Tuning a minibinder against phosphatidylethanolamine-binding protein

The target is a eukaryotic phosphatidylethanolamine-binding protein. The site is made mostly of loops, with small contributions from strands and a helix, and it mixes prolines and phenylalanines with charged side chains.

Target sequence: MNALVPDVVDEAPPKDKLKVTYAADLSVKEGNELTPLQVKDEPQVSWDTPEGEEEQLYTLLMVDPDAPSRKEPKFREILHWAVVNIPGNQLSKGQTLAEYIGSGPPEGTGLHRYIFLLYRQSQRIEETLHIDKRTREGRFNFSARTFAGKHGLGKPIAGCFYEAQYDDYVPIRNKDFAG

The binder has 63 residues and meets the site with its first and third helices.

Starting sequence: SEEEDREEKEILLKIMADVMRRRGFTEAHIEAFRQLLERMTDMQAVEFFYYYYHEFLERLRRQ

Structure prediction before any mutation:
């Protein structure tokens, strides 16, 4: 997880505290390579919550800081998924600010990191933003660090990431966006 | 600012030009494309690169 410092976070989150699993039992680990096809649909995500804290709220973010490439990340970060106010570990009961979109790294840009970050909230988040899965606008130039600071989230309590690069599925995927 | 916009587009053009060269496009094609990119805002250029560039190249090759 040190690979994410300082690009996305100030401190590396603990490993093995966030479980992210795609179809066919493909697990996100710590920098393993997955394909755009393998990650096209929303994964299953789980984490442990203390007993008796079912009302505790969490934030889940998924970002790509390597826009347009890791070497020249001038458009960092692309927001791939954002869910706030998740009670306990019930992700489906959270408030989605950005609907999940899978990896779509452009040709010629090499490997991109796709990073999941989990935060414990100290209070309910008030946001009205909603970016649906067909919308590209509003996803570029996101900052996980700035978002966390705005909402007093502190350091992430869990995280993991995979890497992906361009393949023939990316142009197919891109046809699903508006237009 | 306009200078930040120019720098960001130059980064995109560098990547796009490399792809065009690998696909066999000429420097004249790349120059014409550079002029097209100059007419875009930064957000238009980024969206074009992410979502439309591959199809643009496929159509250009077929012509």
């Amino acid at each position: 997880m040190n690979a994410l410092v300082p690009d996305v976070v100030d401190e590396a989150p603990p490993k093995d505290k966030l479980k992210v699993t795609y179809a066919a039992d493909l697990s996100v680990k710590e920098g393993n390579e997955l394909t755009p096809l393998q990650v096209k649909d929303e994964p299953q995500v789980s984490w442990d919550t203390p007993e008796g804290e079912e009302e505790q709220l969490y934030t889940l973010l998924m970002v790509d800081p390597d826009a347009p490439s890791r070497k020249e990340p001038k458009f960092r970060e692309i927001l791939h998924w954002a869910v706030v106010n998740i009670p306990g570990n019930q992700l489906s009961k959270g408030q989605t600010l950005a609907e999940y979109i899978g990896s779509g790294p452009p040709e010629g840009t090499g490997l991109h990191r796709y990073i999941f970050l989990l935060y414990r909230q100290s209070q309910r988040i008030e946001e009205t933003l909603h970016i649906d899965k067909r919308t590209r606008e509003g996803r570029f130039n996101f900052s996980a660090r700035t978002f966390a600071g705005k909402h007093g989230l502190g350091k992430p309590i869990a995280g993991c990431f995979y890497e992906a690069q361009y393949d023939d599925y990316v142009p197919i995927r891109n046809k699903d966006f508006a237009g | 600012s306009e200078e930040e916009d120019r720098e960001e587009k130059e980064i995109l053009l560098k990547i796009m030009a490399d792809v065009m060269r690998r696909r066999g496009f000429t420097e004249a094609h790349i120059e014409a494309f550079r002029q097209l990119l100059e007419r875009m805002t930064d957000m238009q250029a980024v969206e074009f690169f992410y979502y439309y560039y591959h199809e643009f190249l496929e159509r250009l090759r077929r012509q």

All structures and changes in binding described here are computed, not measured. Each step mutates the reference, meaning the best design so far, and is compared with it.

What happens when R22N, E47Y, Y50F and Y51W are combined? Binder R22 grazes target G108, and binder E47 sits near the like charge of target E137. The binder's Y50 rests against target I78, P106 and F140, with a backbone hydrogen bond to N174, while its Y51 touches target R136, F140, N174 and F177. Predicted affinity decreases, and the start remains the reference. The variant cannot be placed reliably on the target, so contacts cannot identify the cause.

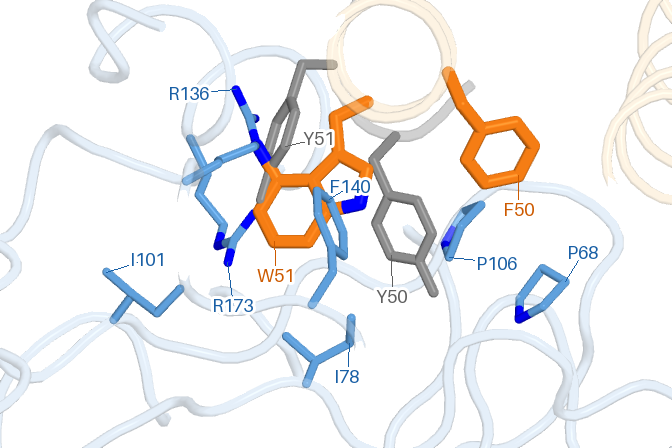
Y51W and Y50F near target P106, R136 and F140, with old side chains gray, new ones orange and target residues blue. The close-ups each come from a single predicted structure, whose polar contacts are dashed; the text follows the consensus of the predictions, so the two can differ.

How about E8D, R22W, F49L and Y50F? Besides revisiting positions 22 and 50, this step changes binder E8, which leans on target F75, and binder F49, which covers target P106 and T109. Predicted affinity decreases sharply, and no dependable binding arrangement emerges. Trimming several interface side chains may be costly, but no single mutation can be blamed.

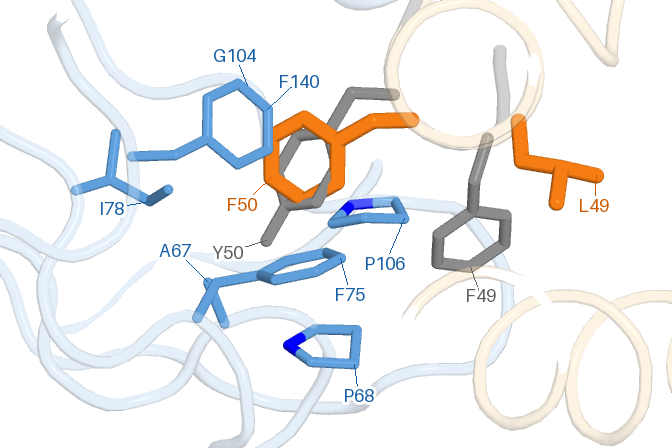
Y50F and F49L with target P68, I78, P106 and F140.

What does I15M do in the first helix, where the isoleucine touches target P68 and T109? Predicted affinity is essentially unchanged, so I15 stays. Methionine keeps target P68 and trades T109 for E72, while binder E7 loses its salt bridge to target K74. Either hydrophobic side chain seems adequate here.

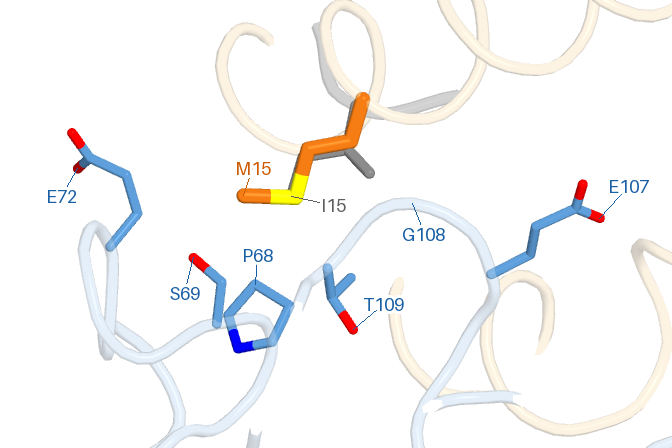
I15M beside target P68, E72 and T109.

And Y50V alone, replacing the third-helix ring that lies against target I78, P106 and F140? The result is a decrease in predicted affinity, and the tyrosine is retained. The variant has no reliable placement, but valine is probably too short to span those target residues.

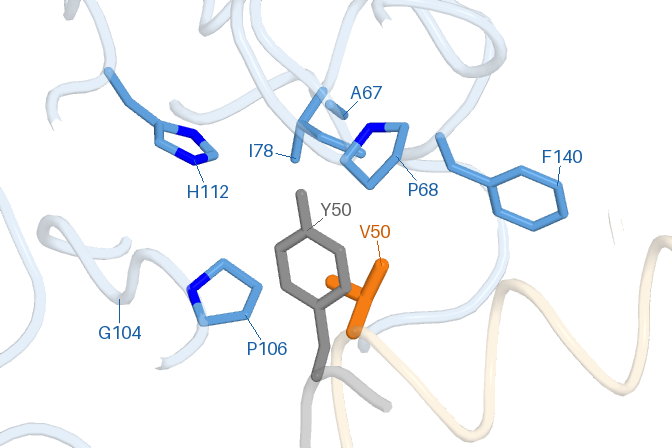
Y50V among target I78, P106 and F140.

Does D42A matter, given that this third-helix aspartate has no consistent contact with the target? Predicted affinity increases greatly, and the variant becomes the reference. The alanine settles against target F75. A methyl group probably suits that aromatic neighbor better than a carboxylate does, and alanine also favors helix formation.

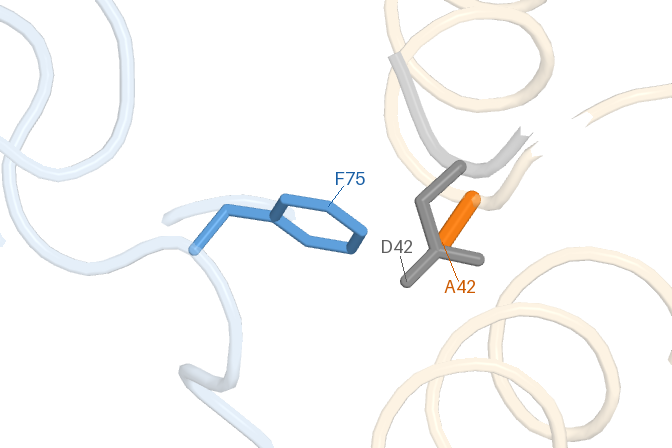
D42A next to target F75.

What follows from I11E, L12F, I15H and Y51F together? Binder I11 touches target E72 and K74, binder L12 meets target P68 and F75, and binder I15 lies along target P68, G108 and T109. The binder's Y51 contacts target R136, N174 and F177. Predicted affinity decreases steeply, leaving the complex uncertain, and the set is dropped. Adding polarity and bulk to the first helix's hydrophobic face may spoil its fit, though the mutations are not tested separately.

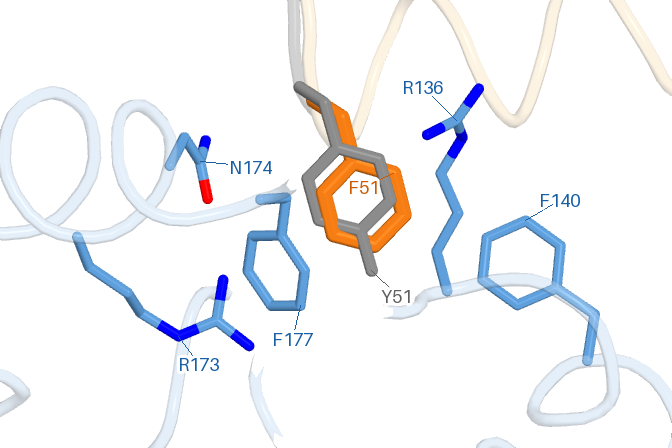
Y51F with target R136, N174 and F177.

How does E47L fare, when the glutamate touches target F140 and lies near target E137? Predicted affinity increases, and L47 joins A42 in the reference. Leucine fits against target R136 and F140. The likely benefit is that it removes repulsion between two negative charges while adding nonpolar surface.

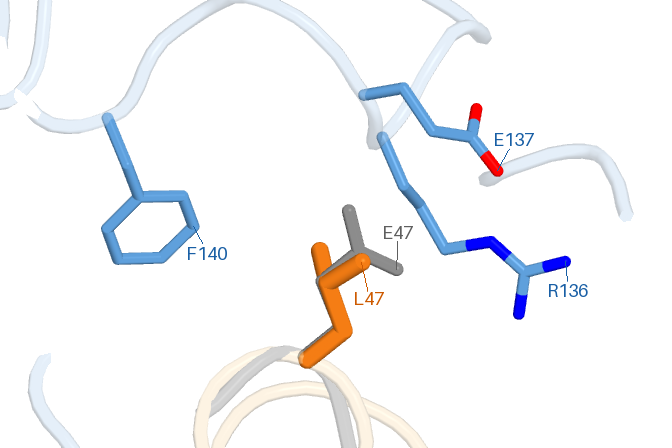
E47L near target R136, E137 and F140.

What about Y50W, which puts a larger ring where tyrosine meets target I78, P106 and F140? Predicted affinity holds about level, and the reference stands. Tryptophan keeps those contacts and the backbone hydrogen bond, and also reaches target A67, P68 and H112. Binder Y51 loses touch with target N174, which may offset the wider coverage.

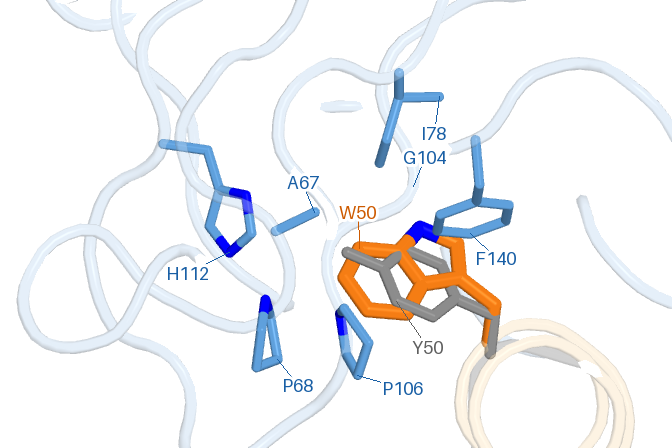
Y50W among target A67, P68, I78, P106, H112 and F140.

Where do K14R, A32I, F33L and Y52D lead? Binder K14 has no steady target partner, nor do A32 and F33 in the second helix. Binder Y52 lies against target R136 and hydrogen bonds to both it and the backbone of target G179. An increase in predicted affinity carries all four mutations into the reference. Binder R14 forms a salt bridge with target E72, and binder D52 forms one with target R136, while binder I15 loses target G108. The charge pairs are a plausible explanation, but their effects cannot be separated from those of the second-helix mutations.

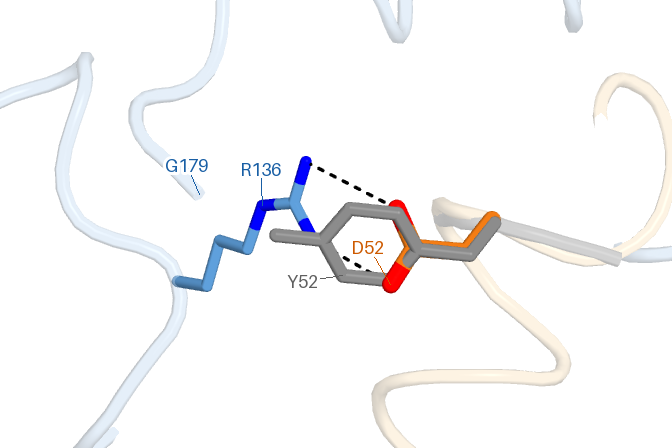
Y52D beside target R136 and G179.

What if Y50H offers a smaller ring to the tyrosine's partners, target I78, P106 and F140? There is little change in predicted affinity, so Y50 remains. Histidine loses target I78 but keeps the other two and the backbone hydrogen bond. Elsewhere, binder E7 pairs with target K74, and binder H54 gains hydrogen bonds to target E107 and Y166, perhaps in compensation.

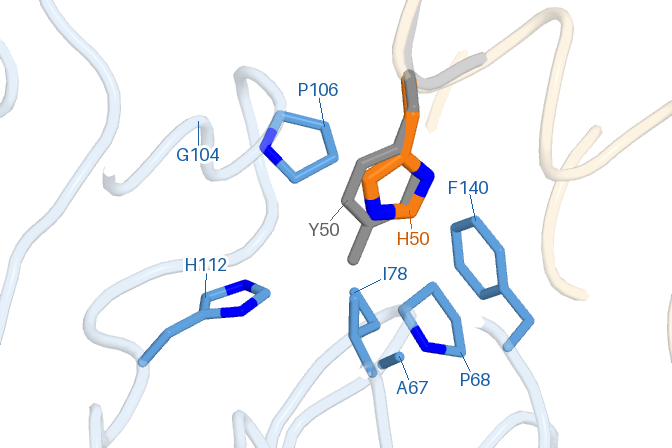
Y50H with target I78, P106 and F140.

How does the third helix respond to H54P, at a histidine that touches target P171? Predicted affinity stays about the same, and H54 is kept. Proline preserves that contact. It often disrupts helices, and the contacts do not explain why it is tolerated here.

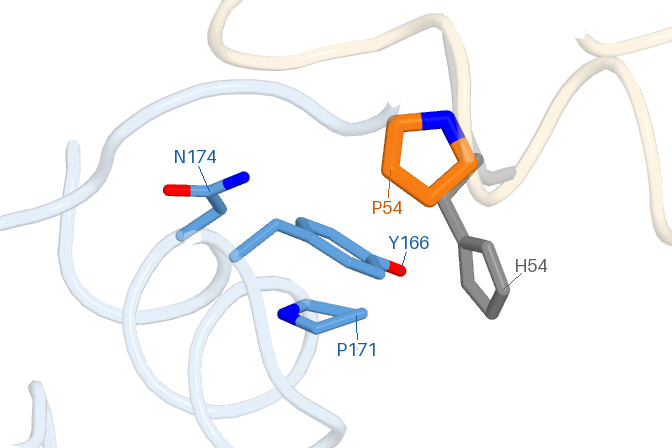
H54P near target Y166, P171 and N174.

What comes of M43Q, where the methionine rests on target F140? Predicted affinity barely moves, leaving M43 in place. Glutamine gives up that packing and hydrogen bonds to target N141, apparently an even exchange.

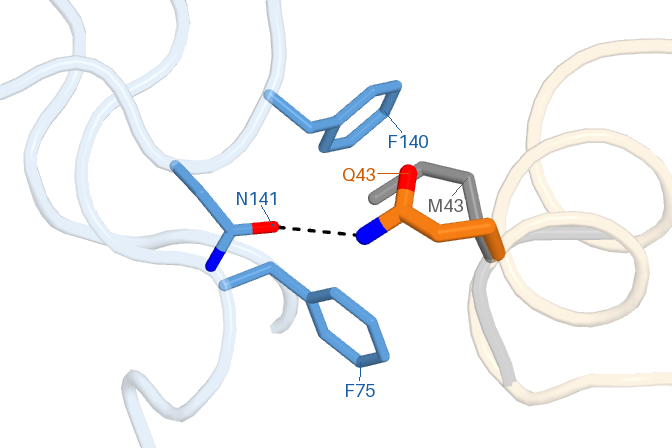
M43Q with target F75, F140 and N141.

What is the effect of D52E, which lengthens the acid paired with target R136? Predicted affinity is much as before, and the reference keeps D52. Glutamate makes the same salt bridge, suggesting that the flexible arginine accommodates either length.

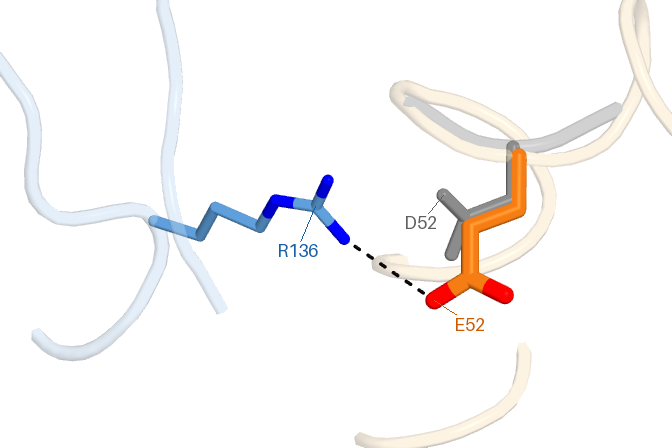
D52E facing target R136.

What does F49L do by itself, with the phenylalanine now touching target P68, P106 and T109? It leaves predicted affinity roughly unchanged and is not adopted. Leucine retains only target P106, but binder H54 gains hydrogen bonds to target E107 and Y166 and nestles against the latter, which may balance the loss. In this background, at least, position 49 does not need a ring.

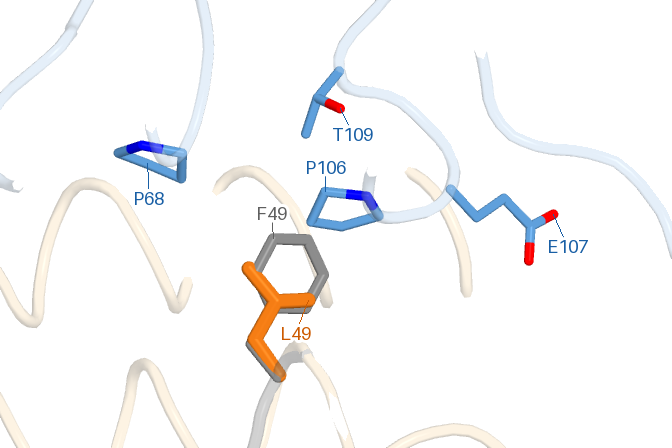
F49L beside target P68, P106 and T109.

How do I11K, I15H, Y50I and H54F work together? The two isoleucines cover target E72, K74, P68 and T109, the tyrosine meets target I78, P106 and F140, and the histidine touches target P171. Predicted affinity decreases greatly, with no trustworthy placement, and the reference is unchanged. Polar residues on the first helix and loss of the ring at position 50 are both suspects, though this step isolates neither.

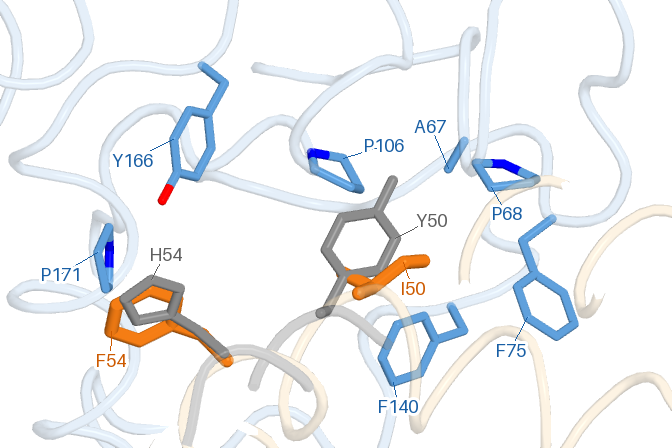
Y50I and H54F with target P106, F140, Y166 and P171.

The best design overall carries K14R, A32I, F33L, D42A, E47L and Y52D. Its predicted affinity is far higher than that of the start, and its interface is modelled with confidence.

Final sequence: SEEEDREEKEILLRIMADVMRRRGFTEAHIEILRQLLERMTAMQAVLFFYYDYHEFLERLRRQ

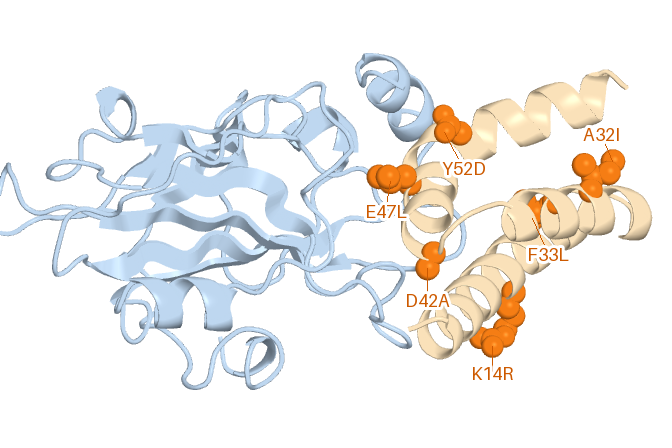
The final complex, with the target pale blue, the binder pale orange and side chains that differ from the start as orange spheres.

The predictions favor a largely hydrophobic binder face covering target P68, F75, P106 and F140. The first helix supplies I11, L12 and I15, and the third supplies A42, M43, V46, L47, F49 and Y50, with Y51 reaching toward target F177. The clearest preferences are for alanine over aspartate at binder position 42 and leucine over glutamate at 47. At position 50, tyrosine, tryptophan and histidine perform alike, which suggests a preference for a ring. Phenylalanine there appears only in unfavorable combinations, so its own effect is unknown.

Around that face, the favored design matches charges: binder R14 with target E72, binder R23 with target E107, and an acid at binder position 52 with target R136. Binder positions 43, 49 and 54 allow some variety. The predictions argue against acids at 42 and 47, a short branched side chain at 50 and, less certainly, polar replacements at 11 and 15 together.